# Swapping residues in a minibinder for a phage head-tail adaptor

The target is a phage head-tail adaptor.

Target sequence: MTKDYELVLIDNSASTVNDIGNVITTEVRTPVLCGIRSVTRSEHYAAAANDLKPEIVFIINKYEYTGQKEAEFENARYRIIRTFVPDKNKDISDFEDMELVCSGVME

Starting binder: SKYEEELARLKKEFYRLRRKIDKIDAKTKKEYKKMVKENKNGKYSEEELQRYHLKLLRDRVRGILRKMHGLVREIKEVEEKIKEEAKNQ

Predicted structure:
Amino acid sequence: MTKDYELVLIDNSASTVNDIGNVITTEVRTPVLCGIRSVTRSEHYAAAANDLKPEIVFIINKYEYTGQKEAEFENARYRIIRTFVPDKNKDISDFEDMELVCSGVME
Amino acid sequence: SKYEEELARLKKEFYRLRRKIDKIDAKTKKEYKKMVKENKNGKYSEEELQRYHLKLLRDRVRGILRKMHGLVREIKEVEEKIKEEAKNQ
């Protein structure tokens, strides 16, 4: 898939020590190129069984993903609720695509 | 045509780089499995080891990935030129 958008992968597990010695958890932000697709009917049904409401699917290169739980797109925060690597990753045009099924995070 | 020869060259390079990534992936996975075995005392959590593995793999392949993304764009461009030539027969 052509990847024309910017997605920021967010890792909240990082810790730092501030100037007075306190441990502070900080966001590690990693910008990646992404494609976008709509959530399918099947994905809606599967997520609804677990009380999840997927809103959007981001397509990135699988080697860019390092286990992040959240993402930001166009100033909106999303939770990554499912990751999936399609079997079609063998084709040149679909080279190592990975799907991030995301739900919105209310303020 | 010259475009068909160029396409063959680009695809050959793409698959060469893909094989190189596959080798790095396999080697990195073996190193990860060894680290898990050597972590018998639980000094590191499984999550810490998994994240280290993914970060190491990303760092090792990122340059090759950039080259491969460029090749995908060049391949698409050449395929369009071949398509245009076929229309003008």

All structures and changes in binding described here are predictions, not measurements.

## Trial 1: R51Q, R58Q and H69M

For R51Q, R58Q and H69M, the predicted outcome is a large loss of affinity. In the starting binder, Arg51 and Arg58 form salt bridges with target Asp11 and Glu64, respectively, while binder His69 only grazes target Asn61. The variant cannot be placed reliably. Neutral glutamines cannot keep those bridges, which may be why.

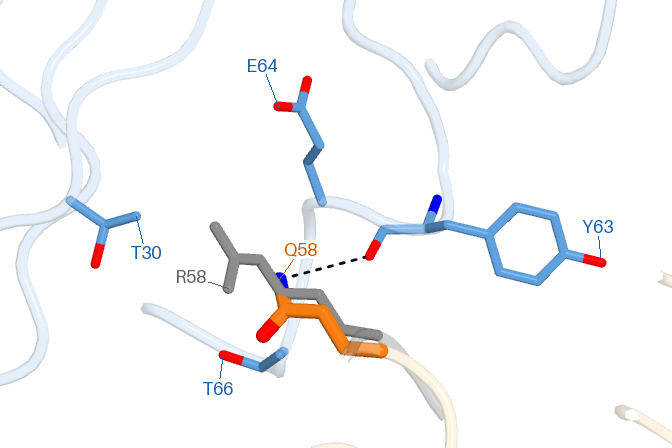
R58Q near target Tyr63, Glu64 and Thr66, with the old side chain gray, the new one orange and target residues blue. Only one of the repeated predictions is pictured each time, with dashes for its possible hydrogen bonds; the text follows the consensus of the predictions, so the two can differ.

## Trial 2: L57Y

If L57Y goes ahead, the starting design is expected to remain the far better binder. Binder Leu57 rests against target Tyr63, and with tyrosine no dependable binding arrangement emerges. The larger ring may not fit.

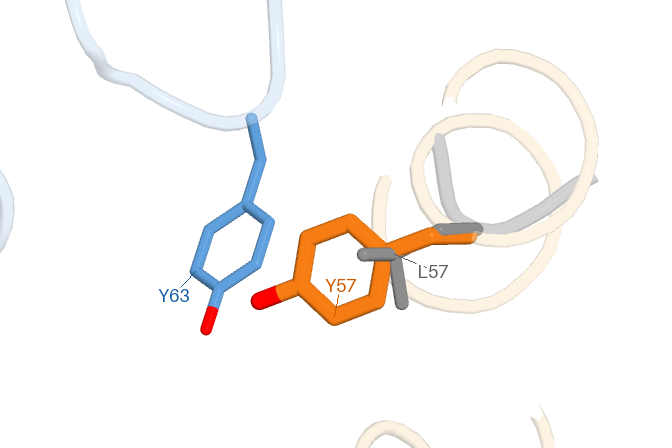
L57Y beside target Tyr63, with the variant laid onto the earlier pose.

## Trial 3: I75S

I75S likely disfavors complex formation, according to the prediction. Binder Ile75 makes a hydrophobic contact with target Ile92. Small, polar serine is probably a poor substitute, though the variant's placement is uncertain.

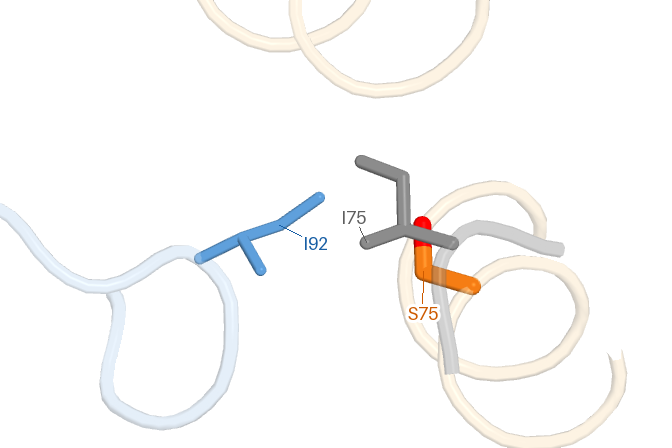
I75S beside target Ile92.

## Trial 4: L57T

For L57T, the prediction is essentially unchanged affinity. Threonine still touches target Tyr63, suggesting that a smaller side chain suffices. The starting design remains the best design so far.

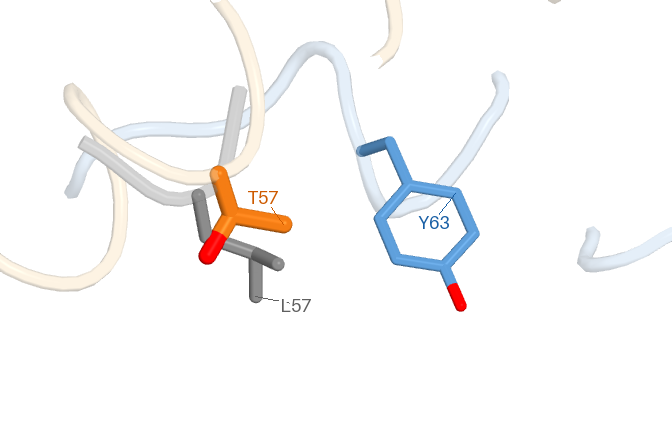
L57T beside target Tyr63.

## Trial 5: M68K

With M68K, the best design so far is predicted to be outperformed by a wide margin. Binder Met68 lies against target Phe95, whereas lysine forms a salt bridge with target Glu96. That glutamate loses its bridge to binder Arg18, but also its proximity to the like-charged binder Asp22. Position 68 seems a good place from which to offer it a positive charge. The swap is carried forward.

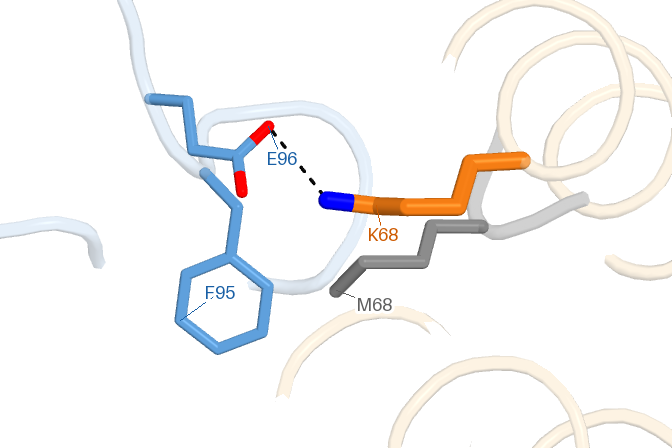
M68K with target Phe95 and Glu96.

## Trial 6: Y15M, R51H and L54H

Together, Y15M, R51H and L54H are predicted to strongly disfavor complex formation. Beforehand, binder Tyr15 covers target Ile92 and Phe95, binder Arg51 pairs with target Asp11, and binder Leu54 meets target Thr66. Mostly neutral histidine may give up the charge pair, but the variant has no trustworthy pose to inspect.

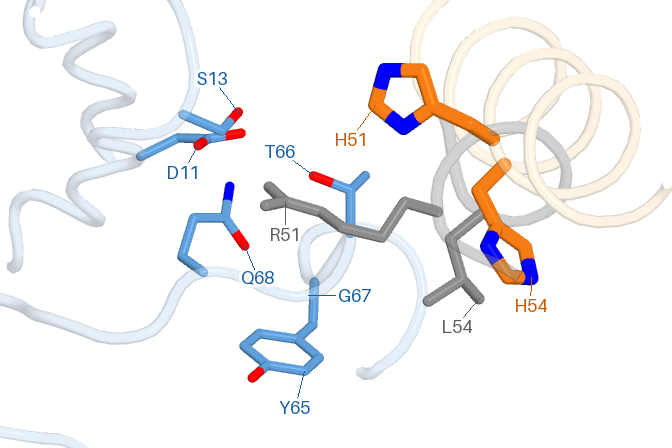
R51H and L54H near target Asp11, Thr66 and Gly67.

## Trial 7: F14Y, Y15F and L54Y

The computed result of F14Y, Y15F and L54Y is a large drop in affinity. Both binder rings at 14 and 15 keep target Ile92 but lose Phe95, while binder Tyr54 spreads across target Tyr65, Thr66 and Gly67. The binder shifts, and its Ile21 and Asp25 stop packing against target Tyr63. Poorer coverage of these two target rings may explain the drop.

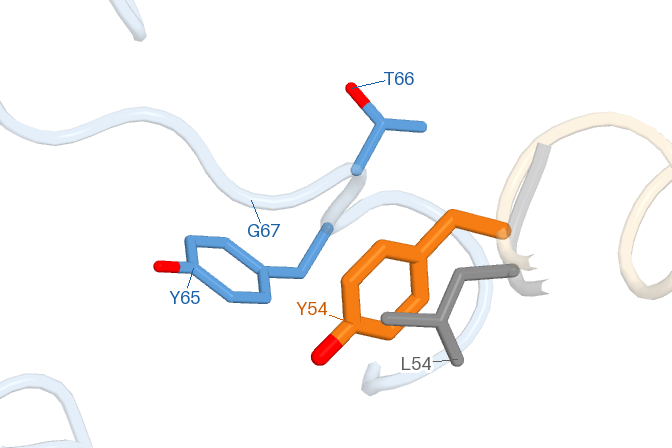
L54Y with target Tyr65, Thr66 and Gly67.

## Trial 8: R18K, I21V and R58P

If R18K, I21V and R58P are made, the best design so far is expected to stay the better binder. Binder Lys18 and Val21 retain their packing partners, but Pro58 loses the salt bridge to target Glu64. The pose moves, and binder Arg51 loses its bridge to target Asp11. Proline, lacking a backbone amide hydrogen, may disturb the second helix.

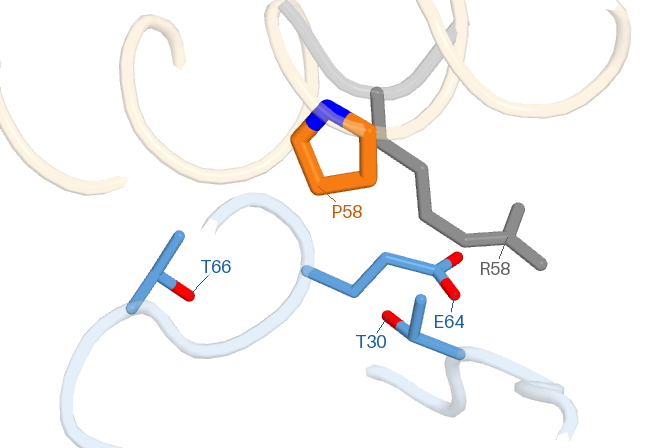
R58P near target Thr30, Glu64 and Thr66, with the old binder laid onto the new pose.

## Trial 9: R18A, R51K and K55I

R18A, R51K and K55I likely favor complex formation, as modelled. Binder Ala18 still touches target Phe95. Binder Lys51 keeps the bridge to target Asp11 and hydrogen-bonds to target Ser13 instead of the Thr66 backbone. Binder Ile55 gives up lysine's bridge to Asp11 but stays against Thr66, and binder Arg58 loses its bridge to target Glu64.

These contacts do not readily explain the gain, and no single swap can be credited. All three are carried forward.

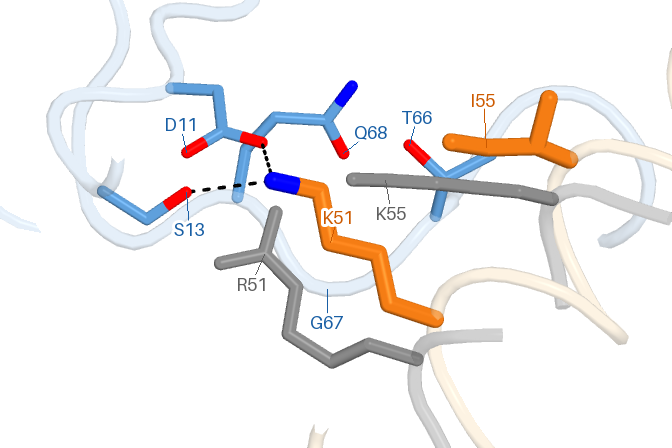
R51K and K55I near target Asp11, Ser13 and Thr66.

## Trial 10: K76Q

For K76Q, predicted affinity stays about level. Binder Lys76 only brushes target Thr2, and glutamine forms a hydrogen bond there. That bond may merely replace one with water. The swap is not kept.

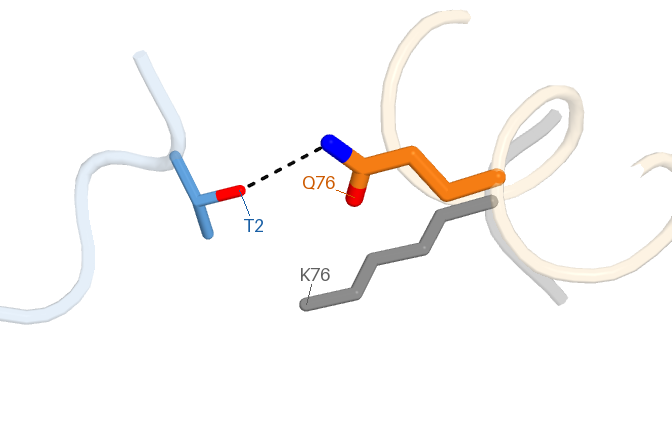
K76Q beside target Thr2.

## Trial 11: K11S, L65E and R73A

Against a variant with K11S, L65E and R73A, the best design so far is predicted to bind far better. Binder Ser11 loses touch with target Ile92, and binder Ala73 drops a salt bridge to target Asp4. At binder position 65, packing against target Tyr63 and Glu64 gives way to a hydrogen bond with target Asn61 and a negative charge near target Glu96. Lost contacts and repulsion could both contribute.

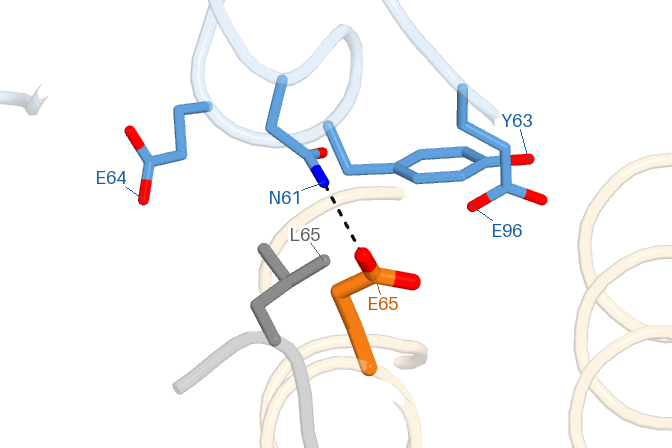
L65E among target Asn61, Tyr63, Glu64 and Glu96.

## Trial 12: A18R, K51R and K68M

A18R, K51R and K68M are expected to weigh heavily against complex formation. Binder Arg51 keeps target Asp11 but loses Ser13. Binder Met68 returns to target Phe95, leaving binder Arg18 to pair with target Glu96. Given trial 5, losing the binder's Lys68 is a plausible cause.

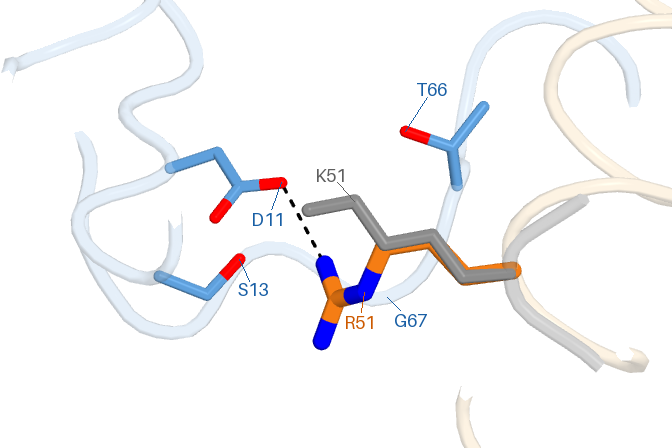
K51R near target Asp11, Ser13, Thr66 and Gly67.

## Trial 13: D22I

The predicted outcome for D22I is no real change in affinity. Binder Asp22 sits near the like-charged target Glu96 in the best design so far, while isoleucine makes no lasting contact. Any repulsion there seems to cost little, and the swap is not kept.

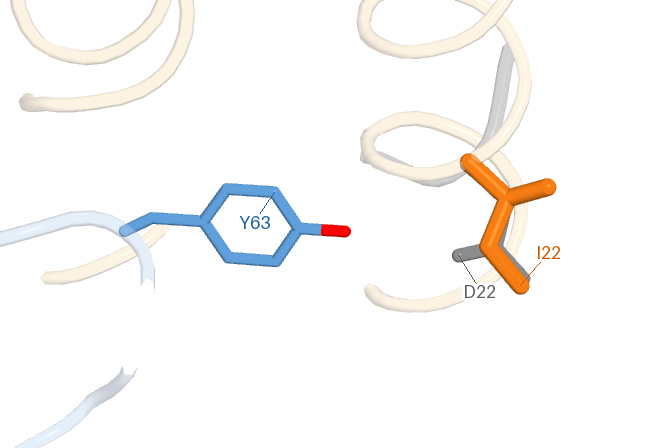
D22I with target Tyr63.

## Trial 14: A18K, K51R and K68M

If A18K, K51R and K68M go in, the best design so far keeps a wide lead in predicted binding. Binder Lys18 takes over the bridge to target Glu96 as binder Met68 settles on target Phe95. Binder Arg51 holds target Ser13 but loses the Asp11 bridge. Again, a positive charge at 18 seems not to replace one at 68, though the swap at 51 clouds the comparison.

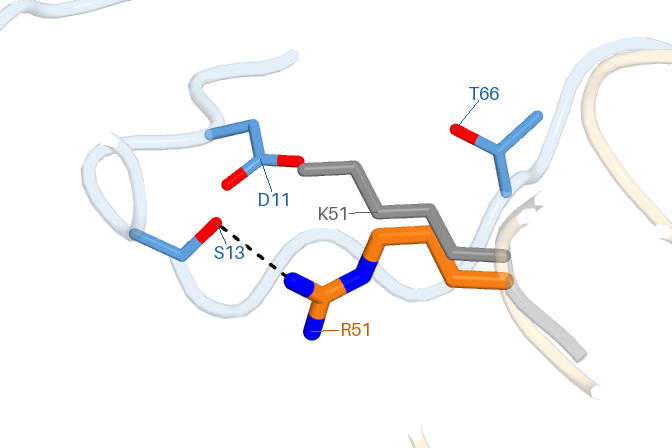
K51R near target Asp11, Ser13 and Thr66.

## Trial 15: D25S, K51N and V72Y

In the prediction, D25S, K51N and V72Y strongly disfavor complex formation. Beforehand, binder Asp25 hydrogen-bonds to target Tyr63, binder Lys51 engages target Asp11 and Ser13, and binder Val72 scarcely reaches target Thr2 and Ile92. The variant has no reliable placement, so lost polar contacts and crowding by tyrosine are only possibilities.

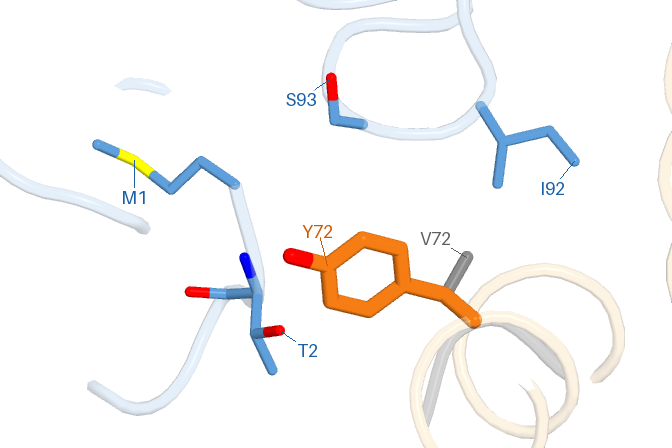
V72Y near target Thr2 and Ile92, with the variant laid onto the earlier pose.

## Trial 16: I21V, E46D and R58P

For I21V, E46D and R58P, the computed outcome is a steep loss of affinity. Binder Val21 keeps target Tyr63, and binder position 46 stays out of regular contact. Binder Pro58 touches target Thr30 instead of Tyr63, Glu64 and Thr66, while binder Asp25 and Lys51 lose their polar bonds. As in trial 8, helix distortion is a reasonable suspect.

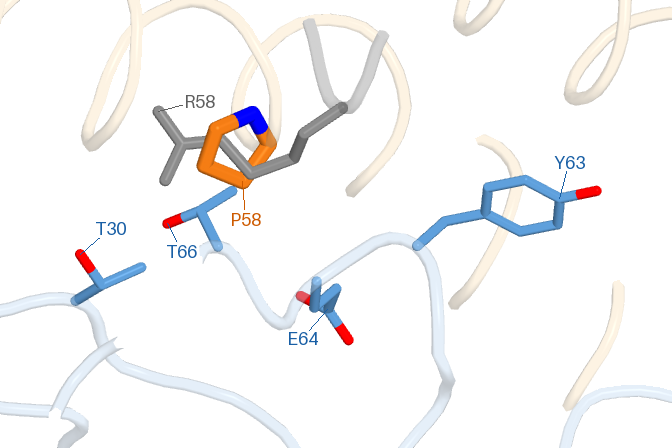
R58P near target Thr30, Tyr63, Glu64 and Thr66.

## Trial 17: L57R

If L57R goes ahead, the best design so far is predicted to remain the stronger binder. Arginine still meets target Tyr63, but binder Leu65 loses its contact with that ring. Alongside the tyrosine and threonine trials, this suggests that position 57 suits compact side chains.

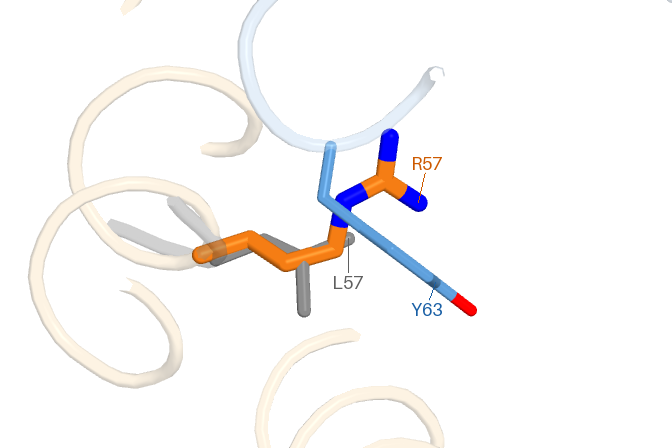
L57R beside target Tyr63.

## Trial 18: A18R, V72R and K76R

A18R, V72R and K76R likely hinder complex formation, as computed. Binder Arg18 and Arg76 gain salt bridges to target Glu96 and Asp4, respectively, but binder Arg72 approaches the positive target Lys3. Binder Phe14 loses target Phe95, and binder Tyr15 and Ile75 lose target Ile92. Repulsion and lost packing may outweigh the new bridges.

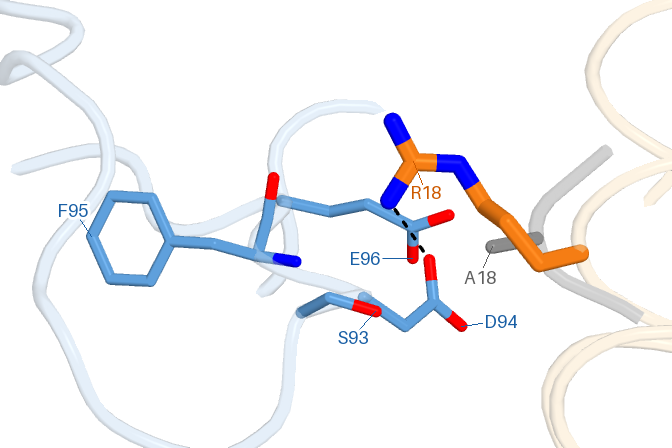
A18R near target Phe95 and Glu96.

## The best design overall

The design from trial 9, carrying R18A, R51K, K55I and M68K, is predicted to bind far better than the start, with a confidently modelled interface.

Final binder: SKYEEELARLKKEFYRLARKIDKIDAKTKKEYKKMVKENKNGKYSEEELQKYHLILLRDRVRGILRKKHGLVREIKEVEEKIKEEAKNQ

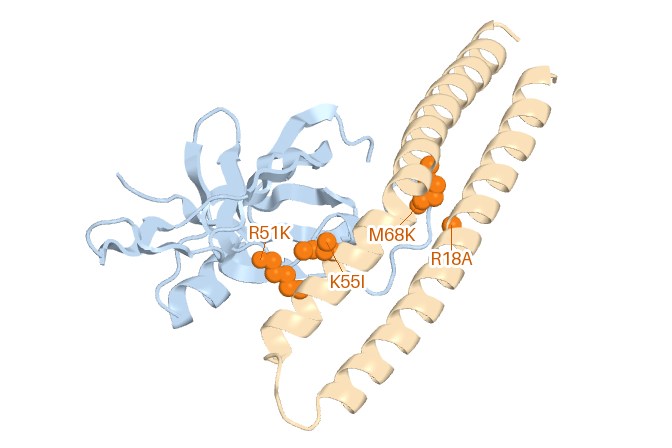
The final complex, with the target pale blue, the binder pale orange and side chains that differ from the start as orange spheres.

## What this target wants

The predictions favor a binder that covers two hydrophobic patches. Binder Lys11, Phe14, Tyr15, Ala18 and Ile75 cover target Ile92 and Phe95. Binder Ile21, Leu57, Val61 and Leu65 surround target Tyr63, with binder Asp25 adding a hydrogen bond. Nearby, binder Leu54, Ile55 and Arg58 rest on target Thr66.

They also favor well-placed positive charges. The clearest case is binder Lys68 facing target Glu96. Binder Lys51 opposite target Asp11 and binder Arg73 opposite target Asp4 fit the pattern, though neither is tested alone.

On the binder, the predictions argue against tyrosine or arginine at 57 and serine at 75. Combined swaps also cast doubt on proline at 58, glutamate at 65, neutral residues at 51 and bulky ones at 72. Extra polar contacts do not ensure better predicted binding, especially when hydrophobic packing is lost along the way.